# Fitting a nanobody to a DUF6894 family protein

A phenylalanine sits amid the acidic and polar residues of a loop in the target, a DUF6894 family protein from Qipengyuania. That loop and a neighbouring helical surface formed most of the site for a 113-residue nanobody. All structures and outcomes described here were computed, and none was measured in an assay.

Target: MDTSMPRYFFDLHDNFTETDDLGTELLDDPAARIAAVQFAGEVLKNEPEILEVGTLQIDARDTEGNILFTVDIRLKDRR

Starting nanobody: DVQLQASGGGSVQAGGSLRLSCVASQNDFRIILRGWYRQVPGSQRERVALISGDRTEYAGSVEGRFTISRDNAKNSIYLQMNNLKPEDSAVYYCRARNIGLYWGQGTQVTVSS

A model of the two together, with the target as the first chain:
């Protein structure tokens, strides 16, 4: 029985890259996707003006450094 | 359970200096200190300085005057604030993250002309 949980790293990109050096053990990839979306929501709640001049992007990485998925949020001015 | 305390604030005359400190709880190995923000009453909290690895970023209004630094052994970040101006008066907050965002209690900085 394998009891170790995968560790995921969530890099935050706006005008600045905050690299996740610690990581978080989560049950599986579906759990990691939910966590990334919730984190993006928290960032936007605290700094909604991020999207006025750019996008918010979160890259989820594995222990090998591979990007597993990306949450990309933008505000488009369509007049 | 996350305990972040910013300290080192106070009152100074314009042109003066202050050094802020932020220490994370020794019992919380799951957070990483990332930066300093400030807020005046009635305004949104604004980003002052961020640090991640070797990279730093500063708000344009403080560039060249403020310096963020990290001491990993003490689990601390600092903000050296030089050539202070009245418009720098605010409550200063440190911020950490793991998968969530963590904020300290603020420390007041007041700069008089």
């Amino acid at each position: 029985m394998d009891t170790s949980m995968p560790r995921y790293f969530f890099d935050l990109h706006d005008n600045f890259t905050e690299t996740d050096d610690l990581g978080t053990e989560l049950l599986d990839d579906p759990a990691a996707r939910i966590a990334a979306v919730q984190f993006a929501g928290e960032v936007l709640k605290n700094e909604p003006e991020i999207l006025e001049v750019g996008t918010l992007q979160i890259d989820a990485r594995d222990t090998e450094g591979n990007i597993l998925f990306t949450v990309d949020i933008r505000l488009k001015d369509r007049r | 359970d996350v305990q972040l305390q910013a300290s080192g604030g106070g009152s100074v005359q314009a042109g003066g200096s202050l050094r802020l400190s932020c220490v994370a709880s020794q019992n919380d190995f799951r957070i990483i200190l990332r930066g300093w923000y400030r807020q005046v009453p009635g305004s949104q909290r604004e980003r002052v300085a961020l640090i991640s690895g070797d990279r730093t970023e500063y708000a344009g209004s403080v560039e060249g005057r403020f310096t963020i630094s990290r001491d990993n052994a003490k689990n601390s970040i600092y903000l050296q604030m030089n050539n202070l101006k009245p418009e720098d008066s605010a409550v200063y907050y440190c911020r950490a993250r793991n998968i969530g965002l963590y904020w300290g209690q603020g420390t007041q900085v007041t700069v008089s002309s």

Residues are numbered sequentially along each chain, not by an antibody scheme. Every change was made in the binder, and each variant was built on and compared with the baseline, the best design up to that point.

## CDR2 and the target's Phe16 loop

The first variant combined I32Y in CDR1 with S52R in CDR2. Ile32 had rested against the target's Asp21 and Leu22, while Ser52 lay against target Phe16 and hydrogen-bonded to the Thr19 backbone. Affinity was estimated to be lower than the baseline's. The variant could not be placed reliably on the target; either larger side chain may have crowded the loop.

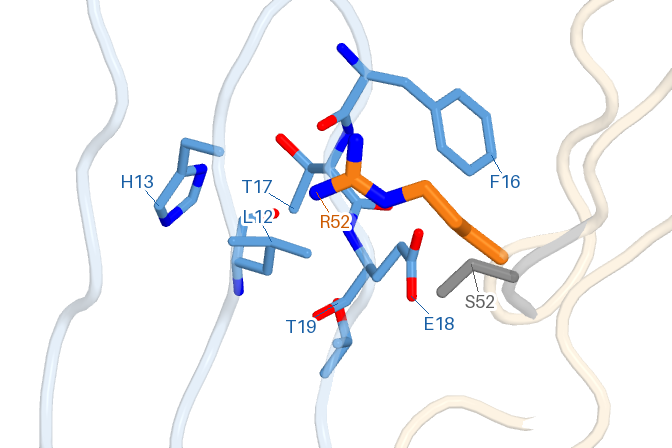
S52R overlaid on the baseline pose near target Phe16, Glu18 and Thr19, with the old side chain gray, the new one orange and target residues blue. Dashes in these pictures mark polar contacts in a single prediction; only those that persist from model to model count as bonds in the text.

S52Q changed the same serine, together with E57M at a glutamate that also touched target Phe16. Predicted affinity seemed about the same, and the baseline stayed. Gln52 kept the bond to the target's Thr19 backbone and added one to Asp21, Met57 still met target Phe16, and binder Gln44 reached target Pro48 and Glu49. However, salt bridges from binder Arg34 to target Glu18 and from binder Arg97 to target Asp20 disappeared, so gains and losses may have cancelled.

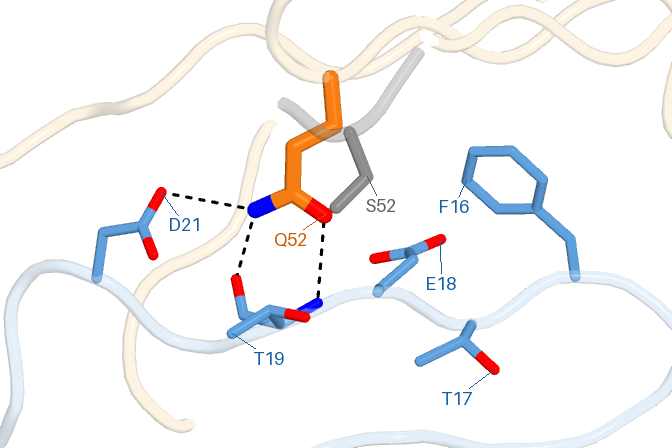
S52Q beside target Glu18, Thr19 and Asp21.

R55W came with G100V in CDR3. Arg55 had lain along the target's Phe16 and Thr17, hydrogen-bonding to the Thr17 backbone and to Thr19; Gly100 only grazed target Phe39 and Glu42. With both introduced, binding was predicted to weaken. No dependable complex emerged. Losing the arginine's hydrogen bonds is a plausible cause, but valine could also have strained CDR3.

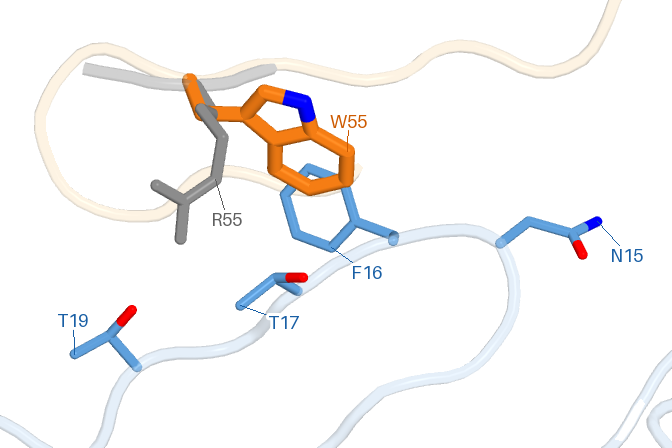
R55W overlaid on the baseline pose near target Phe16, Thr17 and Thr19.

I51G removed a CDR2 side chain at a position that scarcely met target Phe16. The prediction was that binding would probably be compromised. The variant's placement was uncertain, and so faint a contact does not explain the loss. Ile51 may instead have supported the shape of CDR2.

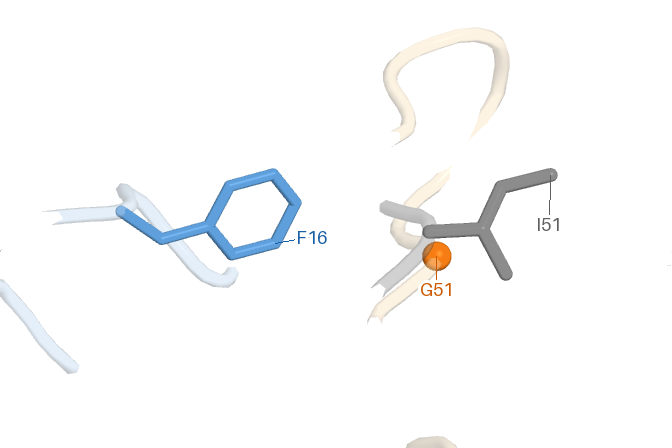
I51G near target Phe16.

## CDR3, the target's helix and the adjoining loop

R30T in CDR1 was paired with L101N in CDR3. Arg30 had touched the target's Leu22, close to the like charge of Arg7. Leu101 had nestled against target Phe39, Glu42, Val43 and Asn46, its backbone hydrogen-bonded to Glu42. Estimated affinity fell below the baseline's, and the binding geometry was unresolved. Putting polar asparagine on a partly hydrophobic helix face may have outweighed any relief of charge repulsion, though neither change was tried alone.

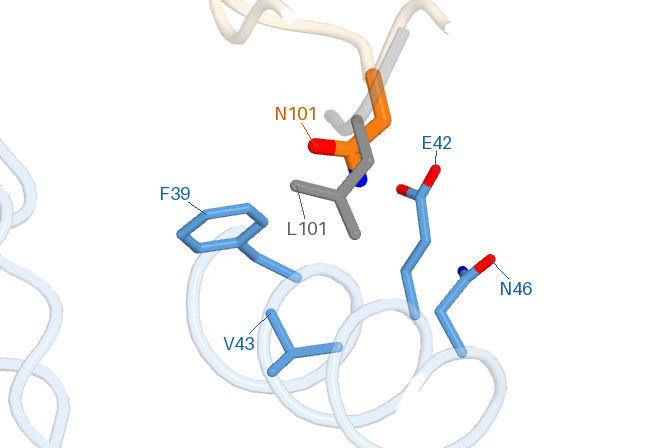
L101N overlaid on the baseline pose against target Phe39, Glu42, Val43 and Asn46.

R97K exchanged one positive CDR3 residue for another. Arg97 had hydrogen-bonded to the backbones of the target's Phe10 and Glu18, formed a salt bridge with Asp20 and leaned on Phe39. Computed affinity appeared far lower, with no trustworthy structure to inspect. Charge alone was apparently insufficient: arginine's flat guanidinium group can donate hydrogen bonds across a span that lysine's amine cannot cover.

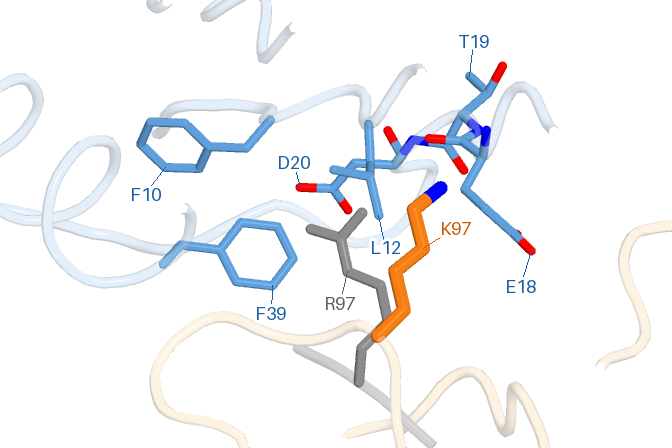
R97K among target Phe10, Glu18, Asp20 and Phe39.

S52Y replaced the serine beside target Phe16 and Thr19, while I99V shortened a CDR3 residue that contacted target Phe10 and Ala35. Introducing the pair was expected to weaken binding. The complex was poorly defined. Tyrosine may have been too bulky for the loop, or valine too short to fill its hydrophobic niche.

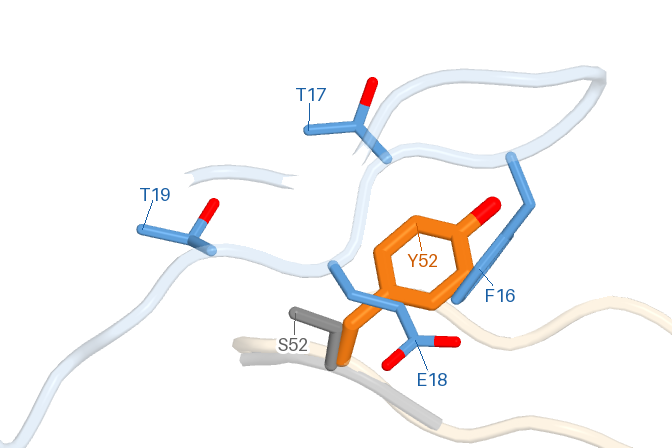
S52Y overlaid on the baseline pose beside target Phe16 through Thr19.

I31G and S52A trimmed a CDR1 residue that just brushed target Leu22 and the serine bonded to the target's Thr19 backbone. Modelled binding would probably suffer, and no clear arrangement was found. Loss of the serine hydroxyl or a floppier CDR1 could each have been responsible.

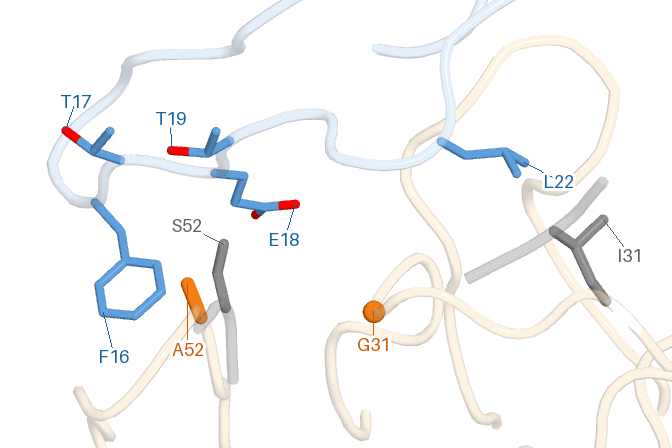
S52A and I31G with target Phe16, Thr19 and Leu22.

R97F put an aromatic ring in place of the arginine that linked target Phe10, Glu18, Asp20 and Phe39. Affinity was estimated to be lower than the baseline's. The fit remained uncertain, but although phenylalanine might suit target Phe39, it could supply neither the salt bridge nor the side-chain hydrogen bonds.

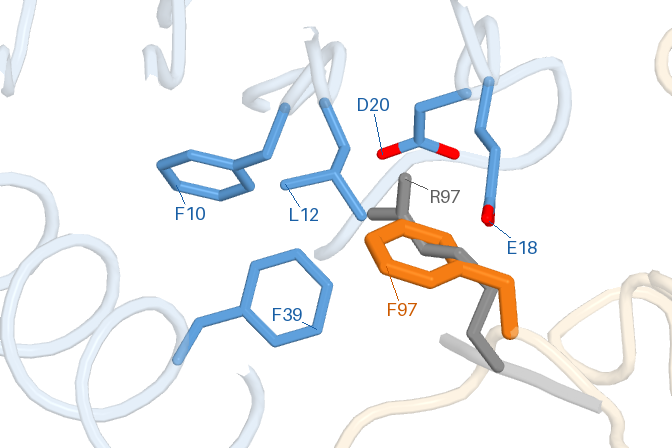
R97F overlaid on the baseline pose among target Phe10, Glu18, Asp20 and Phe39.

## The acidic stretch from target Phe16 to Leu22

L50D altered a CDR2 leucine that had rested on target Phe16. Predicted affinity seemed lower, and the variant had no well-defined position on the target. A carboxylate probably made a poor partner for the aromatic ring and may have been repelled by target Glu18.

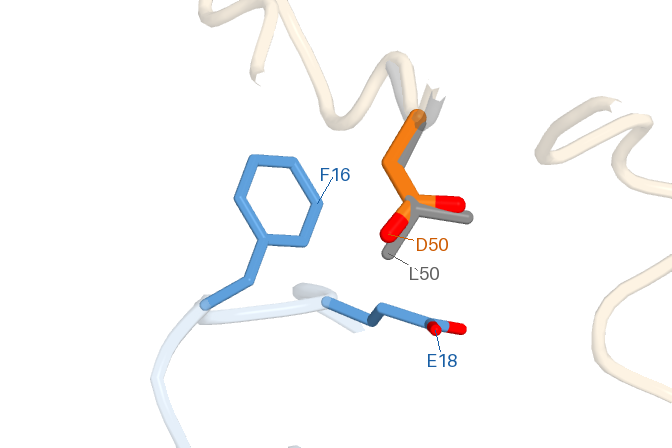
L50D overlaid on the baseline pose near target Phe16 and Glu18.

L50M changed that leucine again, alongside I32Q at the isoleucine lying against target Asp21 and Leu22. With these introduced, binding was predicted to improve greatly, and the variant became the baseline. Gln32 hydrogen-bonded to the target's Asp20 and Asp21 backbone while still touching Leu22. Met50 contacted target Phe16 and Glu18, and binder Arg34 moved its salt bridge from target Glu18 to Asp21. An amide plausibly suited this polar stretch, while flexible methionine preserved hydrophobic contact, but this variant could not separate their contributions.

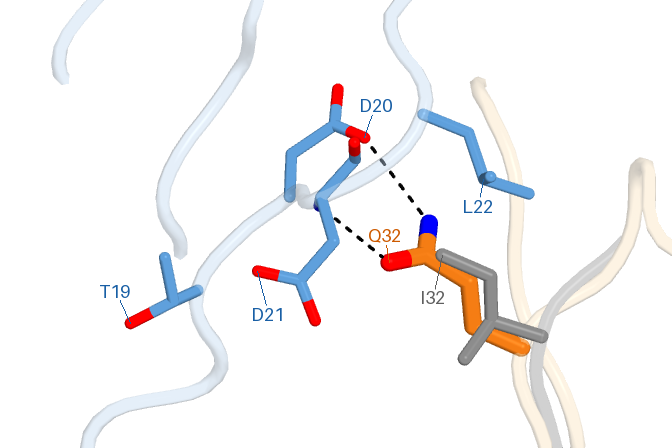
I32Q beside target Asp20, Asp21 and Leu22.

Q32I reversed the change at that hydrogen-bonding glutamine, and E57D shortened the glutamate next to target Phe16. Binding, as modelled, would probably be severely compromised. Ile32 retained contact with target Leu22 but lacked the hydrogen bonds, and binder Arg34 returned to target Glu18. Asp57 still touched target Phe16, making the lost glutamine the likelier cause.

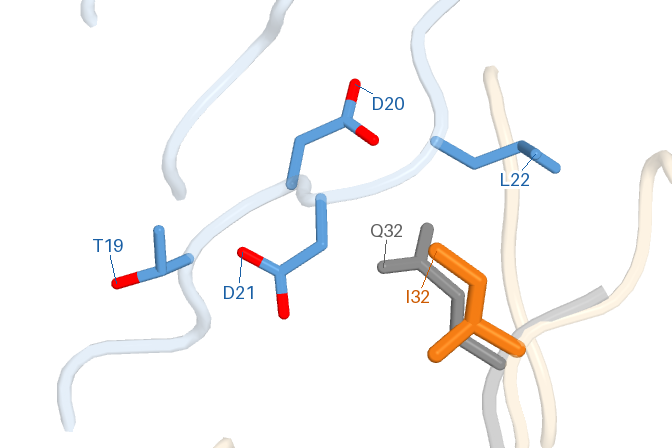
Q32I beside target Asp20, Asp21 and Leu22.

## The centre and rim of the interface

R97K was next combined with G100A. Arg97 had bridged to target Asp20 and bonded to the Phe10 and Glu18 backbones, whereas Gly100 hardly reached the target's helix. Estimated affinity was lower than the baseline's. Lys97 kept the bond to target Phe10 and lay against Leu12, Glu18 and Phe39, but lost the Asp20 bridge and the Glu18 backbone bond. Ala100 added little contact. As before, lysine seemed an incomplete substitute for arginine.

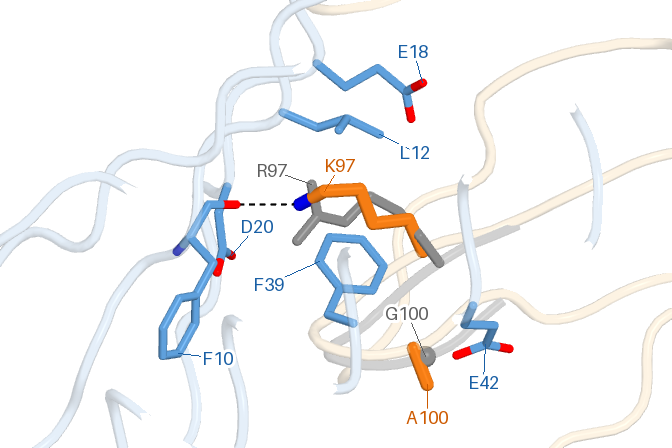
R97K and G100A with target Phe10, Asp20, Phe39 and Glu42.

E57D was then made alone, at the CDR2 glutamate touching target Phe16. Computed affinity appeared higher, and the change joined the baseline. Asp57 met the same ring, so the contacts did not explain the gain. The result did point to Q32I as the source of the earlier pair's large loss, showing how a harmful change can hide a helpful one.

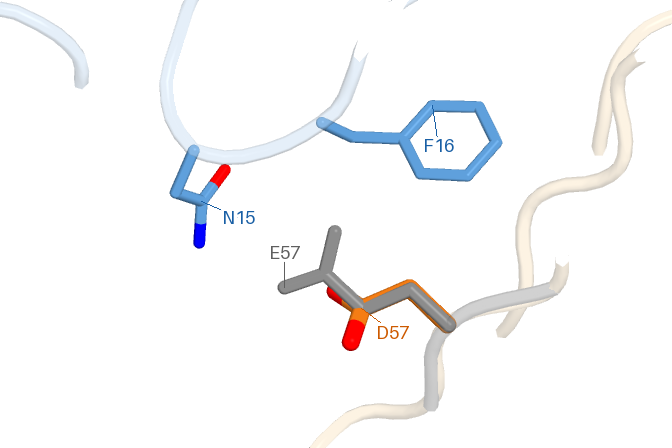
E57D near target Asn15 and Phe16.

I31V and G100H changed marginal positions: Ile31 had skimmed target Leu22, and Gly100 target Phe39 and Glu42. Introducing them was predicted to improve binding, and both were carried forward. His100 lay against target Glu42 and hydrogen-bonded to it, binder Ile99 gained contact with target Thr24, and Val31 remained peripheral. A hydrogen-bond donor facing the helix's glutamate is the likelier explanation, although it was not isolated.

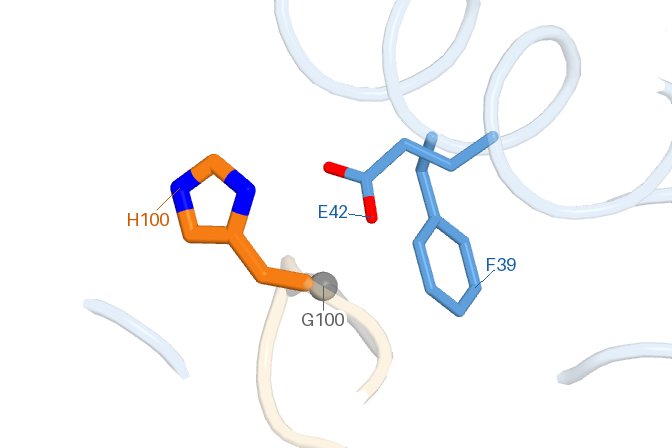
G100H beside target Phe39 and Glu42.

R30V and V31W altered neighbouring CDR1 residues, of which Arg30 had rested on target Leu22 and Val31 had only brushed it. Predicted binding would probably be about unchanged, so the baseline was kept. Both new residues made only glancing contact with target Leu22, suggesting that this edge contributed little, even with a large aromatic side chain available.

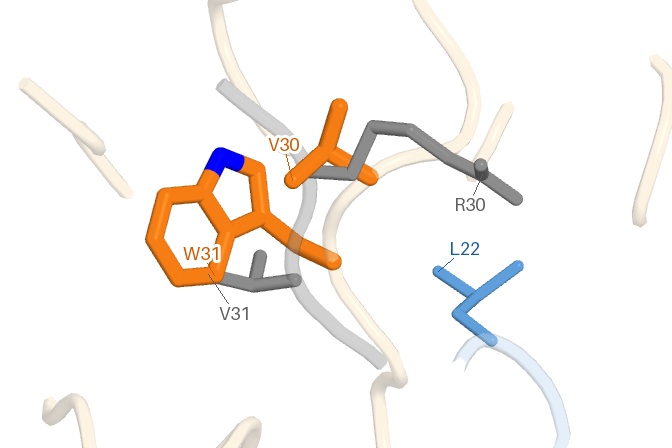
R30V and V31W near target Leu22.

## The whole interface

The best design carried I31V, I32Q, L50M, E57D and G100H. It was predicted to bind far better than the starting nanobody, with a confidently modelled interface.

Final nanobody: DVQLQASGGGSVQAGGSLRLSCVASQNDFRVQLRGWYRQVPGSQRERVAMISGDRTDYAGSVEGRFTISRDNAKNSIYLQMNNLKPEDSAVYYCRARNIHLYWGQGTQVTVSS

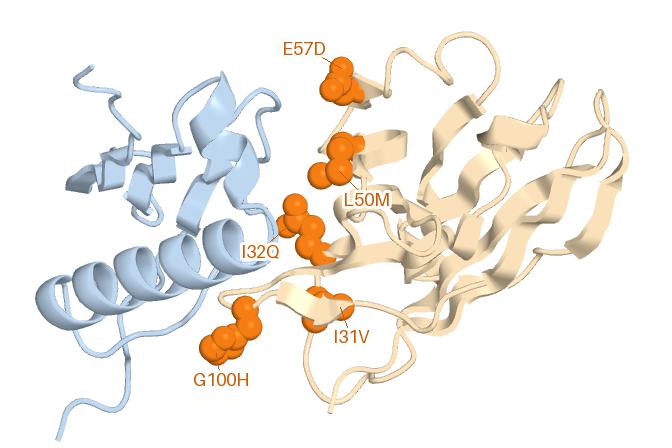
The final complex, with the target pale blue, the binder pale orange and side chains that differ from the start as orange spheres.

The predictions favored a binder that met the target's acidic loop with hydrogen-bond donors. The clearest cases were Arg97, which in the final complex bridged to target Glu18 and Asp20, and Gln32, which there bonded to the target's Thr19 and Asp21 backbones. Binder Arg34, again paired with target Glu18, and Arg47, paired with target Asp14 and Glu47, added complementary charge but were never varied.

Around target Phe16, the favored binder residues were hydrophobic Met50, compact Ser52, Arg55 and the shorter acid Asp57. Along the target's helix, they were nonpolar Ile99 and Leu101, with His100 facing target Glu42. The predictions argued against replacing the binder's Arg97, even with lysine, returning position 32 to isoleucine, or putting aspartate at 50 or glycine at 51. Less certainly, because the changes came in pairs, they also disfavored arginine, tyrosine or alanine at 52, tryptophan at 55 and asparagine at 101.